# Edge strands and exposed hydrophobic residues on an AAA family ATPase

Exposed strand edges offer backbone hydrogen bonds, but a binder that pairs with them must also accommodate the neighboring side chains. On this AAA family ATPase from Rhizobium leguminosarum, those range from leucine and phenylalanine to charged arginine, so one small surface has to suit both kinds of chemistry.

Target sequence: MPTFYLTCGLPGSGKTSLAKIIEREASALRPTGDDWMHKLYPGISTPEAETGPCRGRVESLQWQIALRAIKLQCNVVVDWGVWSRAERDTCREEARAAGARVVLCFLGPPHNGSYLESVRIDPVERARGDGLRVLAATGRGR

Starting minibinder, 64 residues: MEYETLDDFLEEIADAVKKNDYVEIFIKPSLLKYYGVSKEEFKEKLKKKLSKYKDRIKLYDDKR

The predicted pose of the binder on its target:
Amino acid sequence: MPTFYLTCGLPGSGKTSLAKIIEREASALRPTGDDWMHKLYPGISTPEAETGPCRGRVESLQWQIALRAIKLQCNVVVDWGVWSRAERDTCREEARAAGARVVLCFLGPPHNGSYLESVRIDPVERARGDGLRVLAATGRGR
Amino acid sequence: MEYETLDDFLEEIADAVKKNDYVEIFIKPSLLKYYGVSKEEFKEKLKKKLSKYKDRIKLYDDKR
């Protein structure tokens, strides 16, 4: 069963850094929305401004690719913007219909990124034992 | 932060796990500072509200 990871947090909270860790450690497809925007619309400033319809179309296409990846038994991680409860409900329903389980990764307010650089993601089956399981960040280099 | 109070934050987590999502929470110093609670207070409130969903919640903690 593939896993769909959704990173939840404000800009600067470390969503992209965490998504890259998940991409590597869970062998997950990570849509690169800013990269697509830059390549498809090179005359538009994408990092600082929401270009509205263009970004919406890119994300819609990347989501359809993500759902196909799920049907092919590939993990997926998405780090797009801030998600409302309604948007998360839609993604949950579609990802499950495609055959995935859903993991929401809640990040706090912006922080020093060194914490996330040392985070290691266990596989989904790592949730075991009584009470809430706590994992420590490691300080080792990459 | 989109969740103004700790109760709002915990309610979003509760909504997610009741809908059979898995949740991972990164207990960063900035999260604790934002809600004005100690790490122990945060974990205790989380455990009190959500202990029956323990198999769906994972915490990442900075032990330094």
């Amino acid at each position: 069963m593939p896993t769909f990871y959704l990173t939840c947090g404000l800009p600067g909270s470390g969503k992209t850094s965490l998504a890259k860790i998940i991409e590597r450690e869970a062998s997950a497809l990570r849509p690169t929305g800013d990269d697509w925007m830059h390549k498809l619309y090179p005359g538009i400033s994408t990092p600082e401004a929401e270009t509205g319809p263009c970004r919406g179309r890119v994300e819609s296409l990347q989501w359809q690719i993500a759902l196909r990846a799920i049907k092919l038994q590939c993990n997926v991680v998405v780090d797009w913007g801030v998600w409302s409860r309604a948007e998360r409900d839609t993604c949950r329903e579609e990802a499950r219909a495609a055959g995935a389980r859903v993991v929401l990764c809640f990040l706090g307010p912006p922080h020093n990124g060194s914490y996330l650089e040392s985070v290691r993601i266990d596989p989904v089956e790592r949730a075991r034992g009584d009470g809430l399981r706590v994992l420590a960040a490691t300080g080792r280099g990459r | 932060m989109e969740y103004e109070t700790l109760d709002d934050f915990l309610e979003e987590i509760a909504d997610a796990v009741k809908k059979n999502d898995y949740v991972e929470i990164f207990i960063k110093p900035s999260l604790l500072k934002y809600y004005g609670v100690s790490k122990e207070e945060f974990k205790e409130k989380l455990k009190k509200k959500l202990s029956k969903y323990k198999d769906r919640i994972k915490l990442y903690d900075d032990k330094r």

All structures here are computed, and every effect on binding is a prediction drawn from them. Edits are always to the binder, and each variant is built on and compared with the current lead, initially the starting design.

## 1. E24Q + Y60I

Predicted affinity falls with E24Q + Y60I. In the binder's first strand, Gln24 keeps glutamate's contacts. In the second, Tyr60 lay against target Val119, Ile121 and Leu135, whereas Ile60 only grazes Val119. Losing the ring is the likelier cause, though neither edit is isolated.

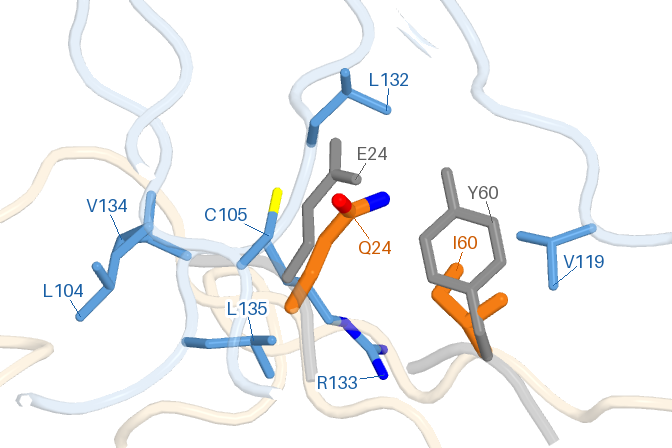
E24Q + Y60I near target Leu104, Cys105, Val119 and Leu135, with old side chains gray, new ones orange and target residues blue. Only one of the repeated predictions is pictured each time, with dashes for its possible hydrogen bonds; the description keeps to bonds found in a majority of the models.

## 2. K58F

K58F is predicted to destabilize the complex greatly. This second-strand lysine lay along target Arg126, close to the like-charged Arg133. Phenylalanine removes that charge but contacts target Leu132 instead, and the binder shifts, losing its salt bridges to target Arg85. A flexible, polar side chain may fit here better.

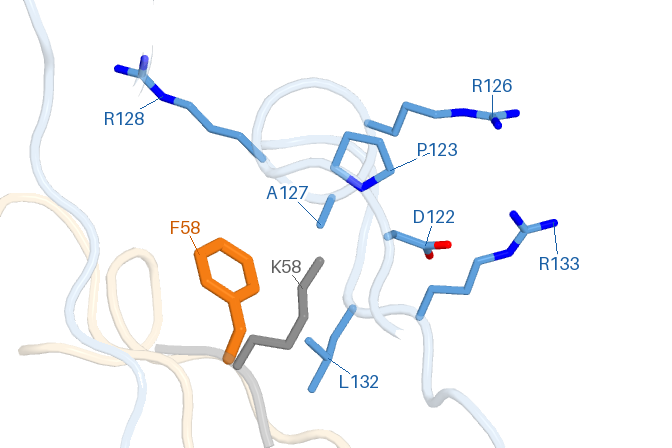
K58F with target Arg126, Leu132 and Arg133.

## 3. I25F + D61G

With I25F + D61G, predicted affinity falls. First-strand Phe25 makes fuller contact with target Phe106 than isoleucine did. Gly61, however, loses aspartate's contact with target Val134 and its backbone hydrogen bonds to Leu135 and Ala137, and the binder moves. Glycine's flexibility may loosen the second strand.

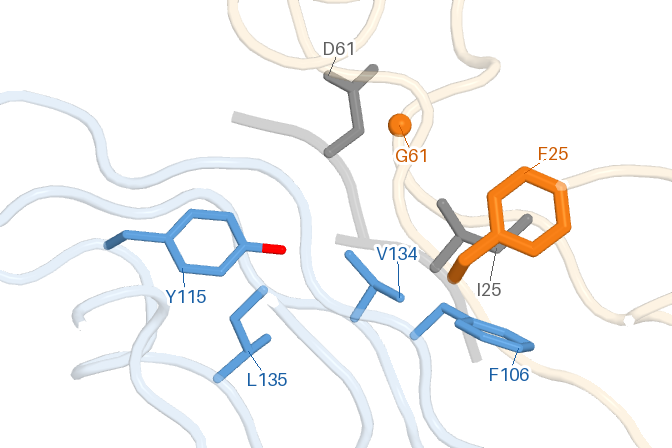
I25F + D61G with target Phe106, Val134 and Leu135.

## 4. N20M + Y60D

Predicted affinity drops steeply for N20M + Y60D, and no reliable binding arrangement emerges. Loop residue Asn20 had a backbone hydrogen bond to target Arg96. Aspartate at 60 would put a charge where tyrosine covered hydrophobic side chains, a plausible but unisolated cost.

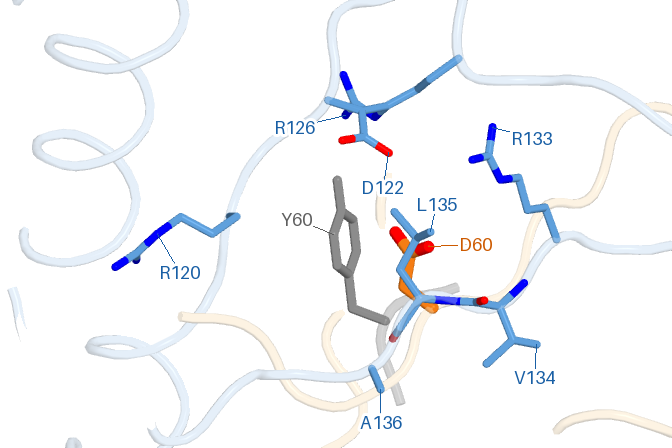
Y60D overlaid on the earlier design's pose, near target Arg120, Asp122 and Leu135.

## 5. K43W

K43W is predicted to destabilize the complex severely, leaving its placement uncertain. Lys43, in the binder's third helix, only brushed target Val134. That slight contact does not explain the result, though a bulky indole may not fit.

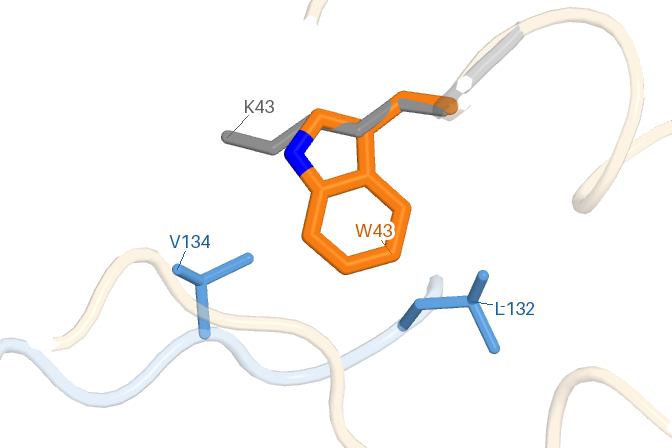
K43W overlaid on the earlier design's pose, beside target Leu132 and Val134.

## 6. L31Y

L31Y lowers predicted affinity sharply, with no trustworthy model of the complex. Leu31, in the second helix, rested against target loop residues Gly108 and Pro109. A longer, rigid tyrosine may crowd that backbone.

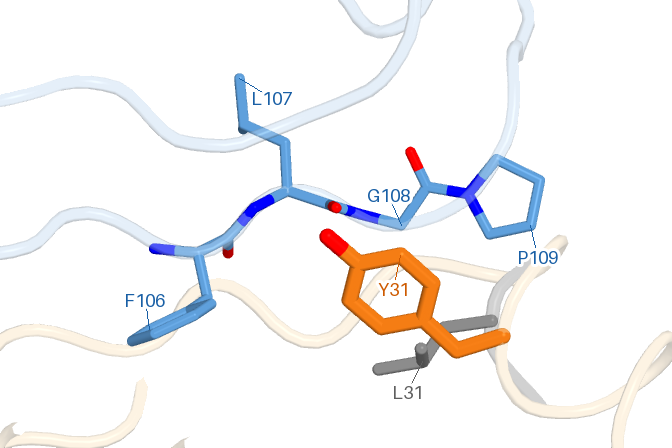
L31Y overlaid on the earlier design's pose, beside target Gly108 and Pro109.

## 7. L46Y

For L46Y, predicted affinity falls far and the binding geometry becomes uncertain. Leu46, in the third helix, met target Leu132. Tyrosine adds bulk and a hydroxyl, either of which could spoil a close fit between aliphatic side chains.

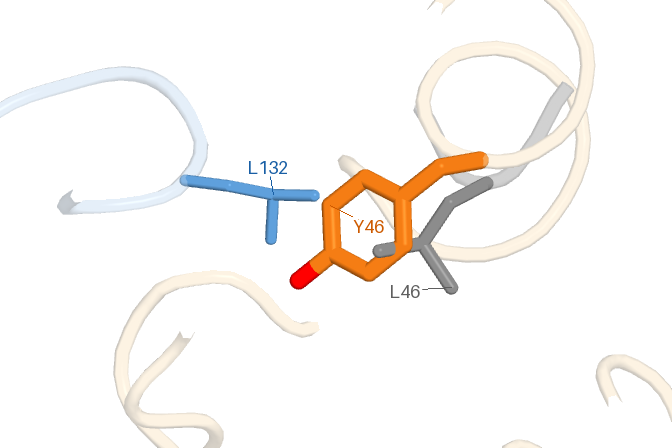
L46Y overlaid on the earlier design's pose, beside target Leu132.

## 8. A16S + K28F

A16S + K28F is predicted to destabilize the complex strongly. First-helix residue 16 remains marginal to the interface. Loop residue Lys28 hydrogen-bonded to target His111 and the backbone of Ser13, Gly108 and Pro109. Phenylalanine cannot, and it settles against target Tyr115, Leu116 and Leu135 as the binder shifts. Those hydrophobic contacts apparently fail to replace the polar anchor.

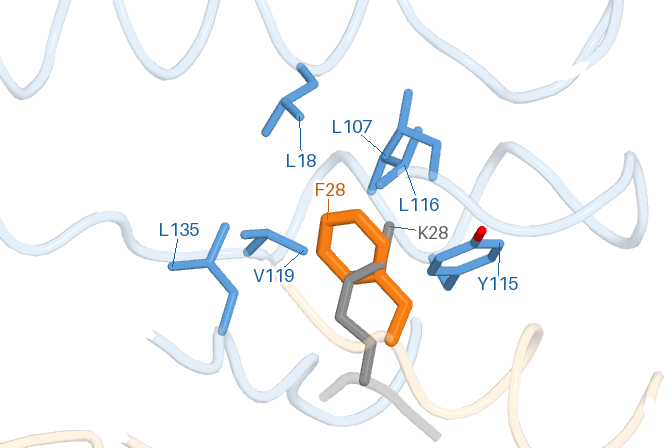
K28F with the old binder overlaid on the new pose, near target Tyr115, Leu116 and Leu135.

## 9. F9Y + D15Y

A large fall in predicted affinity follows F9Y + D15Y, and the binder finds no dependable position. In the first helix, Phe9 touched target Phe106 and Asp15 formed a salt bridge with target Arg85. Either the added hydroxyl at 9 or the missing charge at 15 could be responsible.

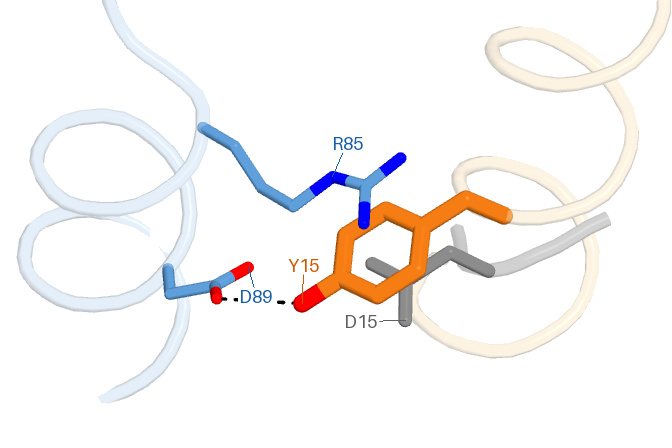
D15Y with target Arg85 and Asp89.

## 10. L46Q

L46Q is predicted to destabilize the complex heavily, again without a reliable arrangement. Glutamine is near leucine in size but offers target Leu132 a polar amide. Together with L46Y, this suggests the position needs both modest size and nonpolar character.

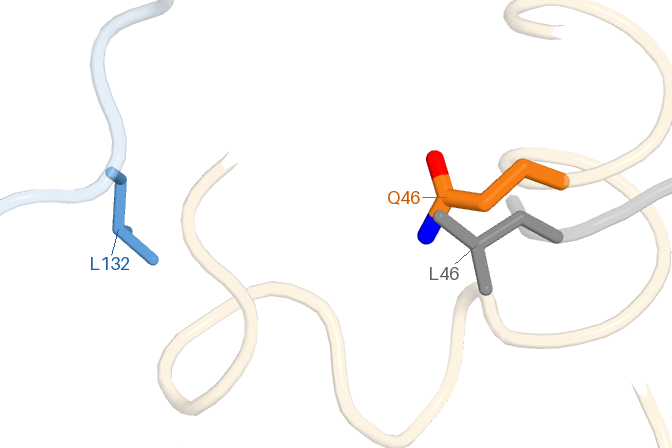
L46Q beside target Leu132.

## 11. K28E + Y60L

Predicted affinity plunges with K28E + Y60L, and the modeled placement is doubtful. Glutamate cannot donate lysine's hydrogen bonds to the target backbone, and leucine lacks tyrosine's reach. Both readings fit the earlier variants, but the effects cannot be separated.

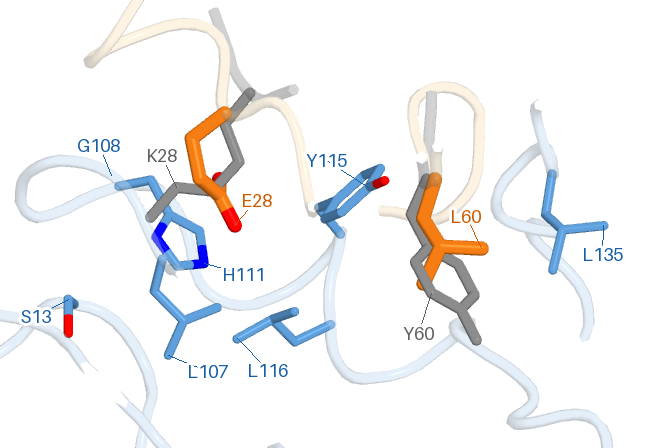
K28E + Y60L overlaid on the earlier design's pose, near target Ser13, Gly108, His111 and Leu135.

## 12. E24Y + Y34K

E24Y + Y34K raises predicted affinity and becomes the current lead. Tyr24 preserves backbone pairing with target Leu104 and Phe106, still covers Val103 and Cys105, and now reaches Tyr5. Second-helix Lys34 touches target Pro109, as tyrosine did. An aromatic ring plausibly suits the nonpolar patch at 24 better than glutamate or glutamine, although either edit may contribute.

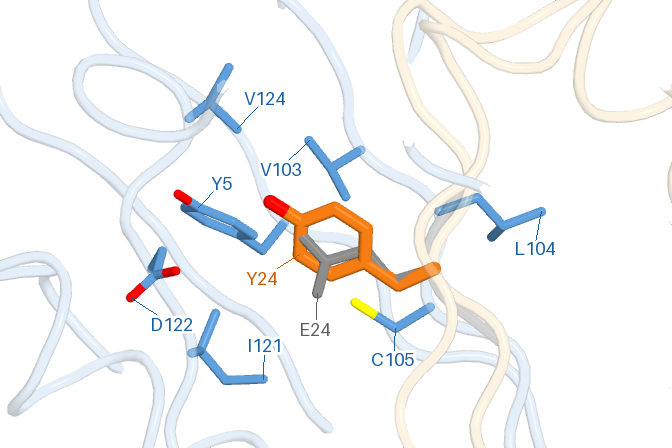
E24Y with target Tyr5, Val103 and Cys105.

## 13. D62M + R64W

Predicted affinity is essentially unchanged by D62M + R64W, so neither edit is kept. In the binder's tail, Met62 trades aspartate's contacts with target Tyr115 for Leu116 and Ala137. Trp64 removes a like-charge approach to target Arg140 and meets His111 and Ser114. Several binder contacts with target Phe106 disappear, perhaps offsetting these gains.

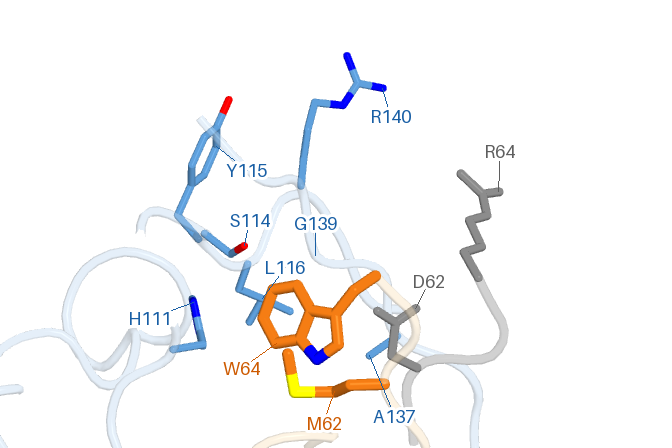
D62M + R64W with the old binder overlaid on the new pose, near target His111, Leu116 and Arg140.

## 14. K34M + K47G

K34M + K47G leaves predicted affinity about level, and the current lead stays. Met34 retains the contact with target Pro109, while third-helix Gly47 gives up lysine's contact with target Leu132. Both positions seem tolerant, unless opposing effects cancel.

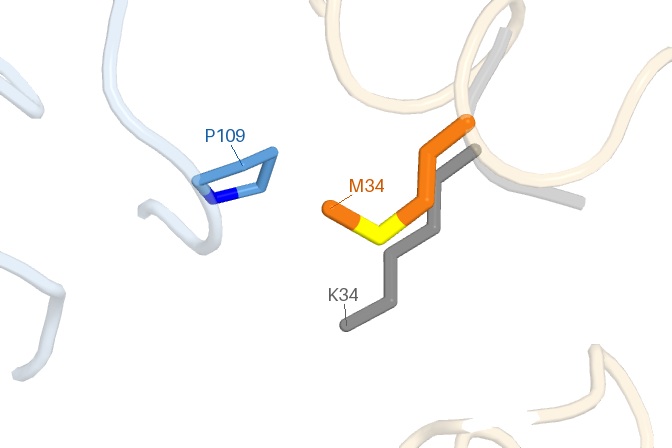
K34M beside target Pro109.

## 15. N20G + I57V

N20G + I57V is predicted to stabilize the complex, and both edits are carried forward. Gly20 loses asparagine's contact with target Leu104. Second-strand Val57 lies against target Leu132 and pairs with its backbone, where isoleucine only skimmed it. The smaller side chain may permit a closer approach, though glycine could also relax its loop.

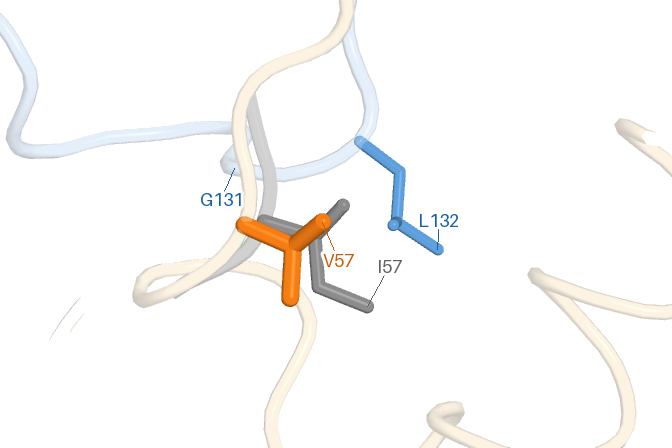
I57V with target Gly131 and Leu132.

## 16. D62V

Predicted affinity rises with D62V, which joins the current lead. Valine contacts target Leu116 where aspartate touched Tyr115. Binder Leu50 also reaches target Leu132, although Val57 loses its backbone bond there. Met62 reached Leu116 without a net gain, albeit alongside R64W, so valine's compact, branched shape may matter as well as its hydrophobicity.

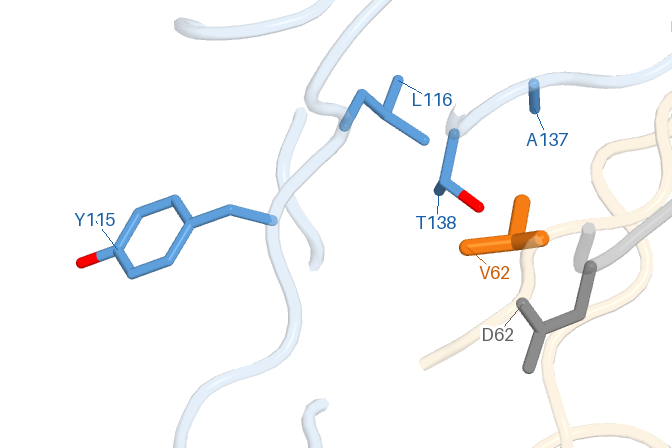
D62V with target Tyr115, Leu116 and Ala137.

## The resulting design

The best design carries N20G + E24Y + Y34K + I57V + D62V. Its predicted affinity is far above that of the starting design, and its interface is modeled with confidence.

Final sequence: MEYETLDDFLEEIADAVKKGDYVYIFIKPSLLKKYGVSKEEFKEKLKKKLSKYKDRVKLYDVKR

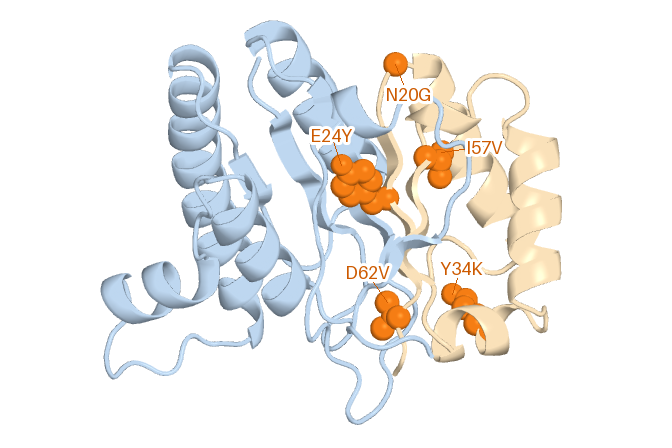
The final complex, with the target pale blue, the binder pale orange and side chains that differ from the start as orange spheres.

## What this target wants

The predictions favor a binder that pairs with two target strands: binder residues 22–26 along target Val102–Phe106, and 59–61 along Leu135–Ala137. Aromatic side chains at binder positions 24, 26 and 60 cover the adjoining hydrophobic surface. Leu46 and Val57 meet target Leu132, Leu31 fits against Pro109, and Val62 against Leu116.

Among the binder's polar residues, the models favor Lys28 as a donor to the target loop backbone, lysine over phenylalanine at 58, and acids at 12, 15 and 21 facing target Arg85, Arg92 and Arg96. Position 34 appears permissive.

The predictions argue against bulky aromatics at 31, 43, 46 and 58, and against a polar side chain at 46. Replacing Lys28 or Tyr60 and placing glycine at 61 also look unfavorable, though that evidence comes only from paired edits.